# Design review: a nanobody against an EthD domain-containing protein

The target was an EthD domain-containing protein from Aspergillaceae, and the sequence used may represent one domain of it.

Target sequence: MPFKLLLFVSRLPHISPEAFKSQYEEHITLVKRLAGDTFPLLHKRTYLARTTVDIPPEGATSRNANTPATVLMGQQSDYDYDVIAEITFADQEGFAAFRQKVSAPDAPEAAAELHAHEAKFMDAEKFGIVVVGDVLETKR

Its site spanned helices, strands and loops, and combined a cluster of hydrophobic side chains with charged and polar ones.

Starting nanobody: QVQLVESGGGLVQAGGSLRLSCAASGFTFGYFGLAWYRQAPGKEREWVAAISDTGGSTKYADSVKGRFTISRDNAKNTVYLQMNSLKPEDTAVYYCYVFLLMGYWGQGTQVTVSA

Co-folded model of the target and the binder:
Amino acid sequence: MPFKLLLFVSRLPHISPEAFKSQYEEHITLVKRLAGDTFPLLHKRTYLARTTVDIPPEGATSRNANTPATVLMGQQSDYDYDVIAEITFADQEGFAAFRQKVSAPDAPEAAAELHAHEAKFMDAEKFGIVVVGDVLETKR
Amino acid sequence: QVQLVESGGGLVQAGGSLRLSCAASGFTFGYFGLAWYRQAPGKEREWVAAISDTGGSTKYADSVKGRFTISRDNAKNTVYLQMNSLKPEDTAVYYCYVFLLMGYWGQGTQVTVSA
Repeated sequence: MPFKLLLFVSRLPHISPEAFKSQYEEHITLVKRLAGDTFPLLHKRTYLARTTVDIPPEGATSRNANTPATVLMGQQSDYDYDVIAEITFADQEGFAAFRQKVSAPDAPEAAAELHAHEAKFMDAEKFGIVVVGDVLETKR
Repeated sequence: QVQLVESGGGLVQAGGSLRLSCAASGFTFGYFGLAWYRQAPGKEREWVAAISDTGGSTKYADSVKGRFTISRDNAKNTVYLQMNSLKPEDTAVYYCYVFLLMGYWGQGTQVTVSA
């Protein structure tokens, strides 16, 4: 059975949404290079639509006071993350192999390189990971 | 909040032993392997040992094989590093590390091995 995760990733407060997207896409390229054959079967990024405004909308958090999400229903504070990444492995063993490879003894410089890059744009205090249950689709 | 808190460092004579602990919180501990790294003054941080999520697999840098043992207690959310036959070249700040698809480091604990 596939093993799938959702990652909720937020930019550092001083980074623009556009700069964050550029850095995160570069980061995925770095991860793919380091992971080699252990890279997930799918790494899908879904970025929230944000605009730049002079006047913060009601309920905006400090991090997104001038970069609100386009919220059609709900609160601005519910949408402080910038991207949802969907990551798929063939099974839990594939997930373990990926973690081993990018954080592993065989490539100790990889952990340092990943951390140095992450620190430039990702907010470690606003990072979440959840295991996906069933994925069901209905197509027209 | 993810936290990794190292303890057990100190000053020890060559040939001595120390046991480091890393207490982890803020994530589902049993899903993740952890590692120990060390950094001597003026040097890059280097990997020392790693342990799988279940503890069933361990790996060691060549410089510490046979002297250091990594272990974990998943009931206590803690990883250990037993360091025996310590040498002056083992002097460093020792860091606990976990890859939660993002790298997280502890604050480090100083180990000083005198000749």

Residues are numbered sequentially along each chain, without an antibody scheme. Every structure and binding outcome here was computed, and none was measured.

In the starting model, the binder's CDR3 placed Leu101 against target Leu7, Phe95, Phe98 and Ile129, while CDR1 met target Phe3, Phe95 and Arg99. Each mutant was made from the parent sequence, meaning the best design up to that point.

## CDR3 and CDR1 around the hydrophobic cluster

The L100V change in CDR3 was annotated as affinity-neutral in the prediction. Binder Leu100 only grazed target Phe127 and Ile129, and valine did the same, which suggested that little depended on this side chain's length. Binder Trp105 lost its packing against target His115 at no evident cost. The parent sequence was retained.

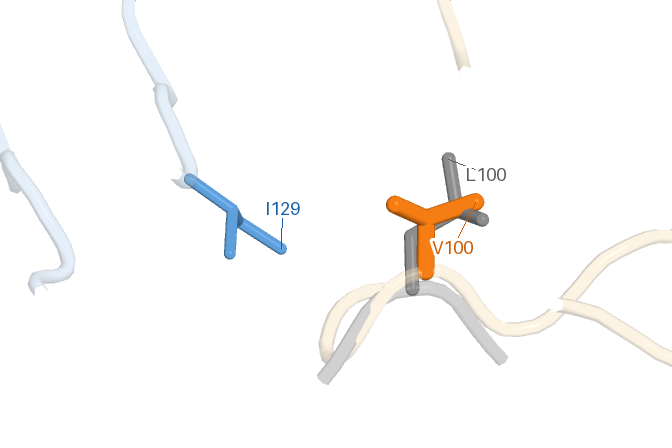
L100V beside target Ile129, with the old side chain in gray, the new one in orange and the target in blue. These views use one predicted model apiece and draw its polar contacts as dashes; a bond that most other predictions lack is treated as absent in the text.

As a result of F32Y in CDR1, predicted affinity decreased. Binder Phe32 had rested against target Phe95 and Arg99, whereas the mutant could not be placed reliably. The added hydroxyl may have been costly to bury there, but without a dependable structure this remained a guess. Phenylalanine stayed.

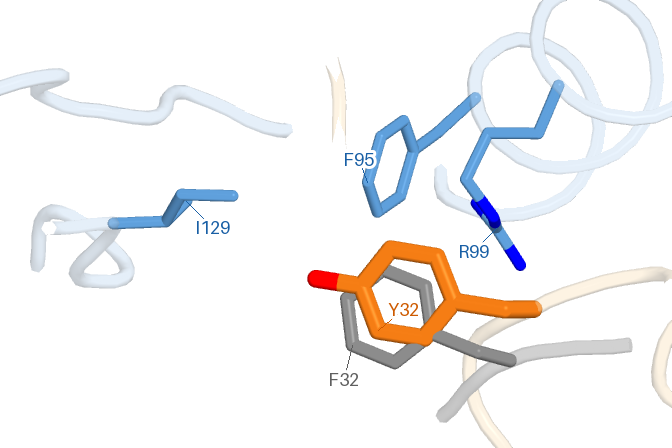
F32Y with target Phe95, Arg99 and Ile129.

The L101G mutant was set against the parent sequence, and its modelled binding was inferior. Binder Leu101 had reached target Leu7, Phe95, Phe98 and Ile129, while glycine only brushed target Glu118, Met122 and Phe127. Removing the side chain apparently gave up hydrophobic burial with nothing in return, and the mutant was set aside.

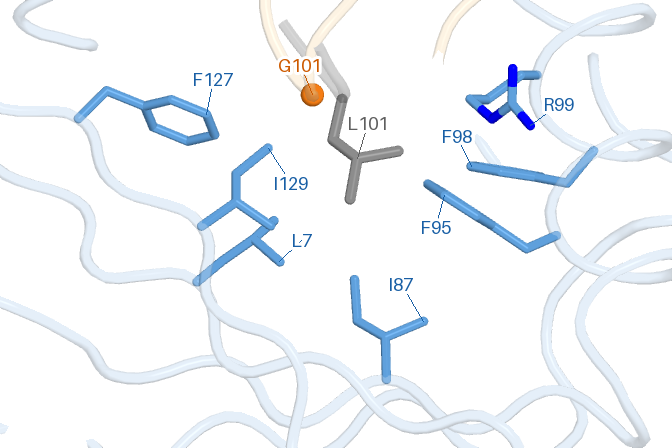
L101G with target residues including Leu7, Phe95, Phe98 and Ile129.

According to the model, Y31R in CDR1 likely diminished binding. Binder Tyr31 had packed against target Phe3 and made a backbone hydrogen bond to target Arg99. The mutant had no trustworthy placement, so contacts could not explain the result, although a flexible cation would plausibly be a poor substitute for a ring beside phenylalanine. The change was dropped.

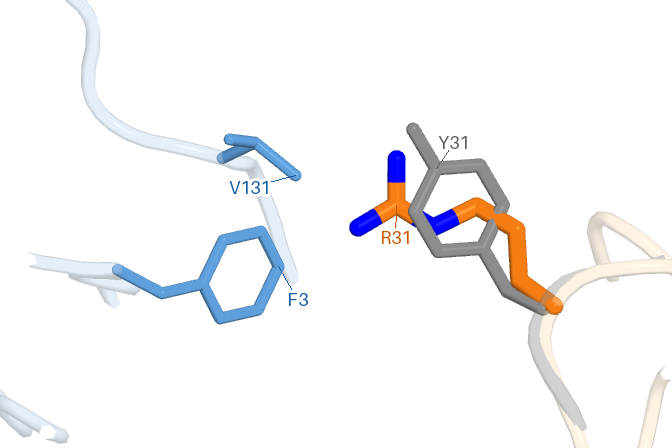
Y31R laid onto the parent's pose, with target Phe3 and Val131.

For Y104F in CDR3, the computed annotation was affinity-neutral. Binder Tyr104 had packed against target Ala124 and hydrogen-bonded to its backbone. Phenylalanine lost that bond but touched both target Ala124 and Phe127, so either the hydroxyl mattered little or the new packing offset its loss. The parent kept tyrosine.

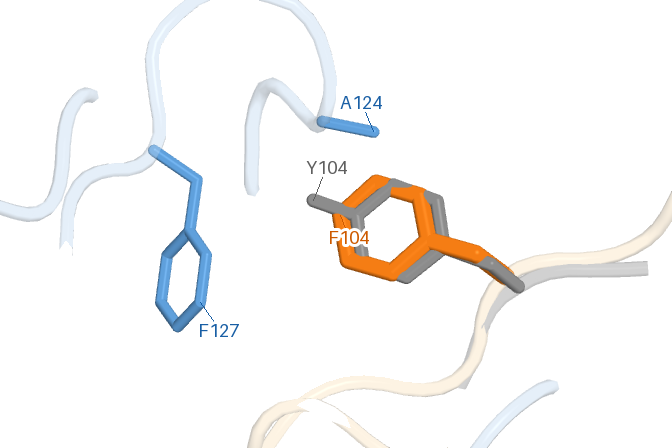
Y104F with target Ala124 and Phe127.

With L101V, expected affinity fell. Valine still met target Leu7, Phe95 and Ile129 but no longer reached target Phe98, and a new contact between binder Trp105 and target Ala111 did not compensate. The shorter, beta-branched side chain probably filled the cluster less well in this pose, and leucine remained.

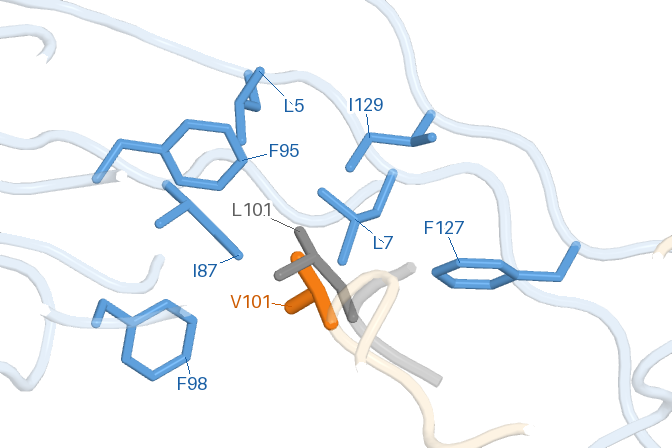
L101V with target residues including Leu7, Phe95, Phe98 and Ile129.

## The CDRs along the target's helices and strands

A mutant combining D53S in CDR2 with Y97R in CDR3 was compared with the parent sequence, and its predicted binding was weaker. Binder Asp53 had made only glancing contact with target Arg99, while binder Tyr97 had lain against target Ser103 and Ala111. No reliable pose emerged, and the loss could not be assigned to either change. Neither was carried forward.

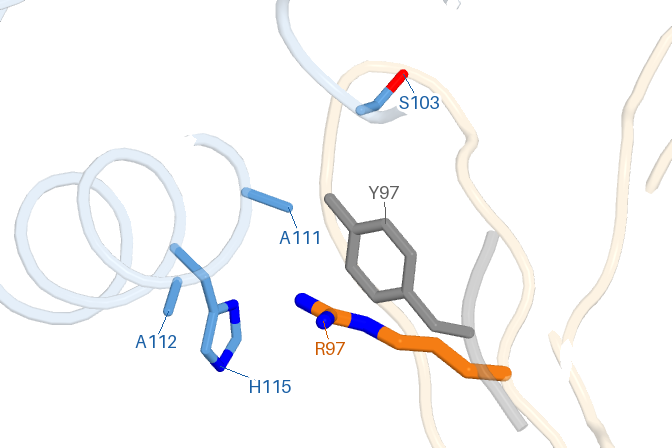
Y97R with target Ser103, Ala111, Ala112 and His115.

The model indicated that Y31W likely enhanced binding. Tryptophan preserved the packing against target Phe3 and the backbone hydrogen bond to target Arg99, and it also reached target Gln92 and Phe95. Its broader ring seemed to bridge strand and helix, and a preference for aromatic surface would also fit the earlier arginine result. This mutant became the parent sequence.

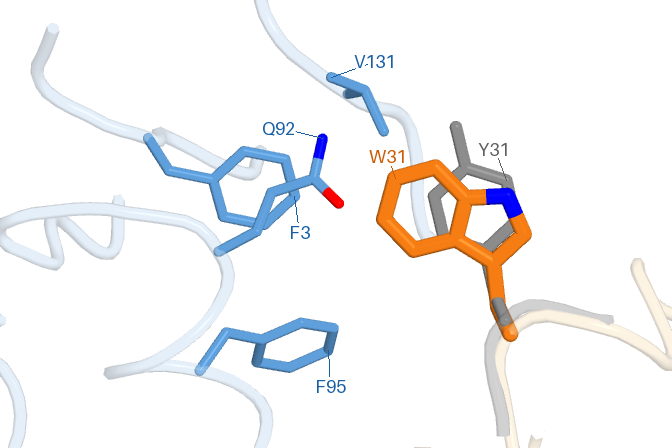
Y31W with target Phe3, Gln92, Phe95 and Val131.

The Y97N change was annotated as affinity-reducing in the prediction. In the new parent, binder Tyr97 leaned on target Ala111, but asparagine held no consistent contact with the target. It was probably too short to reach that helix, and tyrosine was kept.

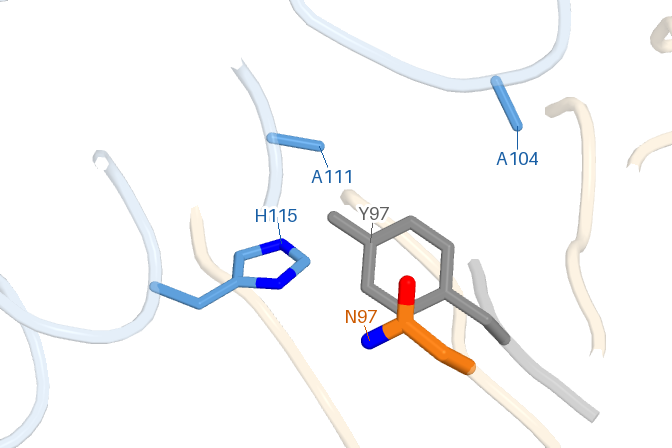
Y97N with target Ala104, Ala111 and His115.

Following L101F, computed affinity decreased. Phenylalanine kept leucine's contacts with target Leu7, Phe95 and Phe98, lost target Ile129, and added target Leu5, Ile87 and Phe89. Binder Phe32 and Phe99 gained packing against target Phe95 and Phe98, respectively, while binder Tyr97 left target Ala111. These contacts did not readily explain the decline, though the rigid ring may have strained the fit. The change was not adopted.

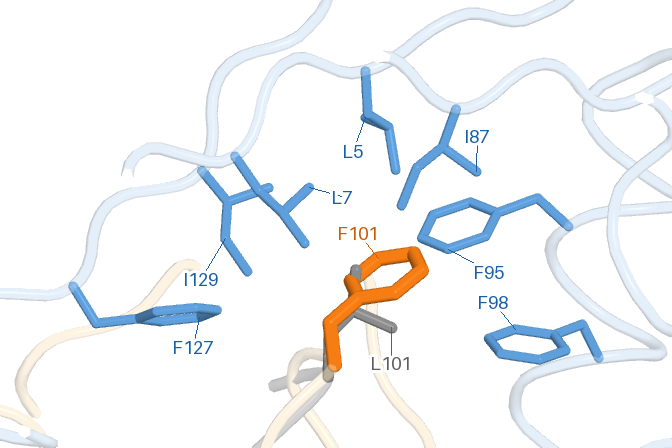
L101F with target residues including Leu5, Leu7, Ile87, Phe95 and Phe98.

The mutant carrying F32E and Y104F was weighed against the parent sequence, and its modelled binding was poorer. Binder Phe32 had packed against target Arg99, which glutamate scarcely touched despite its opposite charge. Binder Phe104 stayed against target Ala124 without the hydrogen bond, and binder Leu100 gained contact with target Ile129. Because Y104F alone had been neutral in an earlier parent, F32E was the likelier cause. Both changes were discarded.

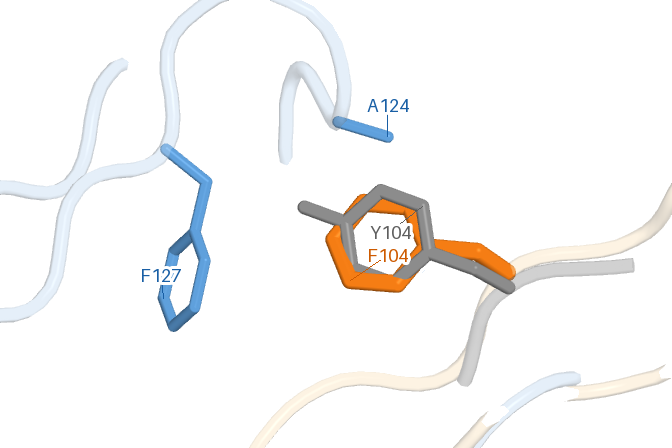
Y104F from the double mutant, with target Ala124 and Phe127.

Judging from the model, G33D in CDR1 together with L101G likely enhanced binding by a large margin. Binder Gly33 had hardly met target Arg99, whereas aspartate packed against it, formed a salt bridge with it and hydrogen-bonded to the backbone of target Gln100. Binder Gly101 gave up leucine's hydrophobic contacts and made a backbone hydrogen bond to target His27.

The whole pose shifted. Binder Tyr37 and Ala50 gained packing against target His115 and Ser103, respectively, and binder Trp47 hydrogen-bonded to the backbone of target Ser103. Meanwhile, binder Phe32, Tyr97 and Phe99 lost their respective contacts with target Arg99, Ala111 and Leu114. L101G alone had been unfavorable in the starting design, so glycine may have become acceptable only within this new arrangement. G33D was never tried alone, so the gain was credited to the pair, and both entered the parent sequence.

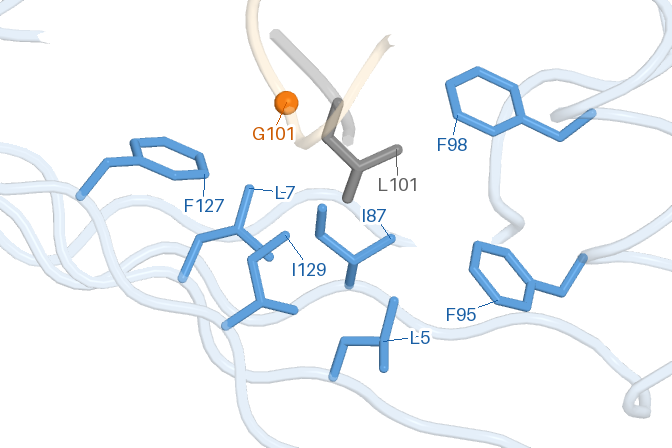
L101G from the double mutant, with target residues including Leu7, Phe95, Phe98 and Ile129.

## CDR3 near target Glu118

For M102R, the predicted annotation was strongly affinity-reducing. Binder Met102 had lain against target Glu118, Met122 and Ala124. Arginine kept those contacts, added target Phe127 and formed a salt bridge with target Glu118. Binder Ala35 also gained packing against target Ser103, and binder Trp105 a hydrogen bond to target His115.

However, binder Tyr37, Trp47 and Ala50 lost their packing against target His115, Pro105 and Ala104, respectively. Those losses, or the cost of partly burying a charge, may have outweighed the salt bridge. Methionine stayed.

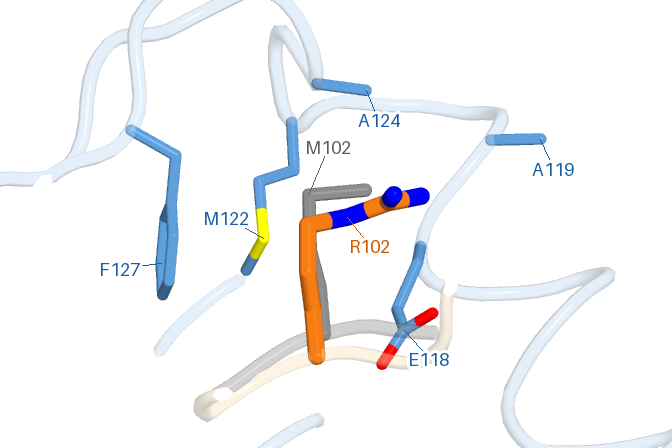
M102R with target Glu118, Ala119, Met122, Ala124 and Phe127.

After M102I, predicted affinity held. Isoleucine remained against target Glu118 and Met122 and exchanged target Ala124 for His27 and Phe121, while binder Tyr97 lost a hydrogen bond to target His115. The position appeared to tolerate another hydrophobic shape far more readily than a charge. The parent sequence was unchanged.

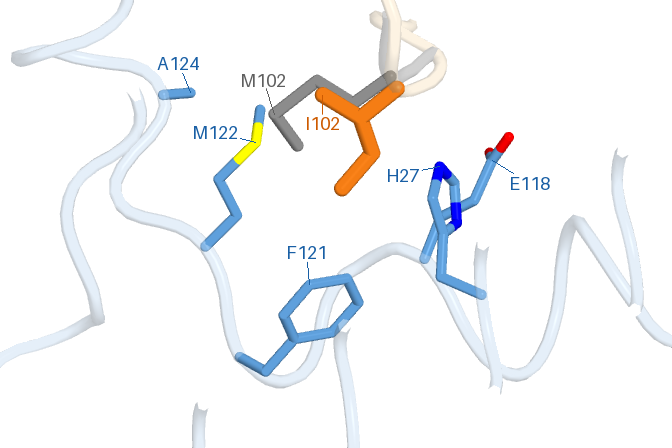
M102I with target His27, Glu118, Phe121, Met122 and Ala124.

The F99W mutant was set against the parent sequence, and its computed binding was superior. Binder Phe99 had packed against target Phe98 and Val102. Tryptophan kept both, reached target Val31 and hydrogen-bonded to target Glu118. An indole, which offers a large nonpolar face and an NH donor, plausibly suited a hydrophobic patch bordered by a carboxylate. Elsewhere, binder Phe32 gained contact with target Ile129, and binder Asp33 lost its bond to the backbone of target Gln100. The change was kept.

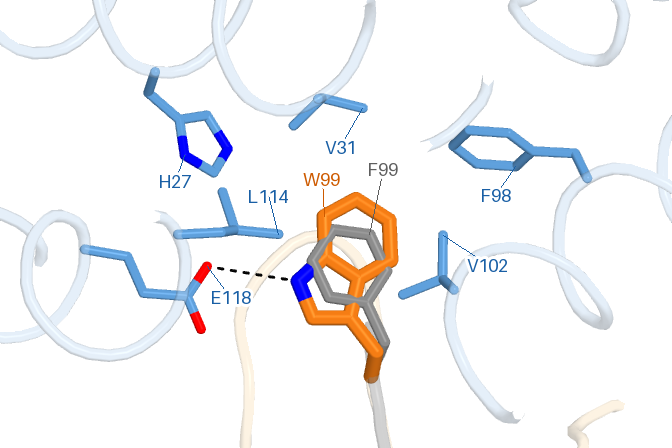
F99W with target His27, Val31, Phe98, Val102, Leu114 and Glu118.

## The interface as a whole

The best design carried Y31W, G33D, F99W and L101G. It was predicted to bind far better than the starting nanobody, and its interface was modelled with confidence.

Final sequence: QVQLVESGGGLVQAGGSLRLSCAASGFTFGWFDLAWYRQAPGKEREWVAAISDTGGSTKYADSVKGRFTISRDNAKNTVYLQMNSLKPEDTAVYYCYVWLGMGYWGQGTQVTVSA

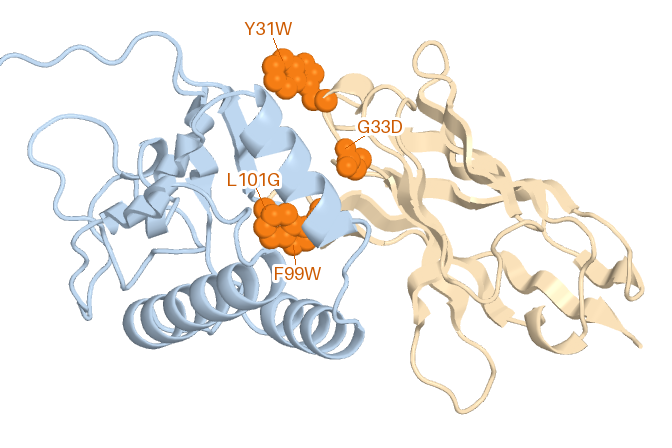
The final complex, with the target in pale blue, the binder in pale orange and the side chains that differ from the start as orange spheres.

The predictions favored large aromatic side chains at binder positions 31 and 99. In the final model, binder Trp31 lay against target Phe3 and Val131, while binder Trp99 covered target Val31, Phe98 and Val102 and bonded to target Glu118. They also favored binder Asp33 paired with Gly101, in a pose where binder Asp33 and Asp53 both formed salt bridges with target Arg99 and the CDR3 backbone bonded to target His27 and Glu118. Binder Tyr37, Tyr97 and Trp105 gathered around target His115, and binder Trp47 met the target from Ser103 to Pro105.

Methionine or isoleucine served at binder position 102, and in the earlier pose valine was tolerated at 100 and phenylalanine at 104. That earlier pose preferred phenylalanine at binder position 32, tyrosine at 97, and leucine over glycine, valine or phenylalanine at 101, but such preferences may not survive a shift in pose. The predictions argued against arginine at binder positions 31 and 102, against shortening binder Tyr97 to asparagine, and against removing the side chain of binder Leu101 without compensating contacts elsewhere.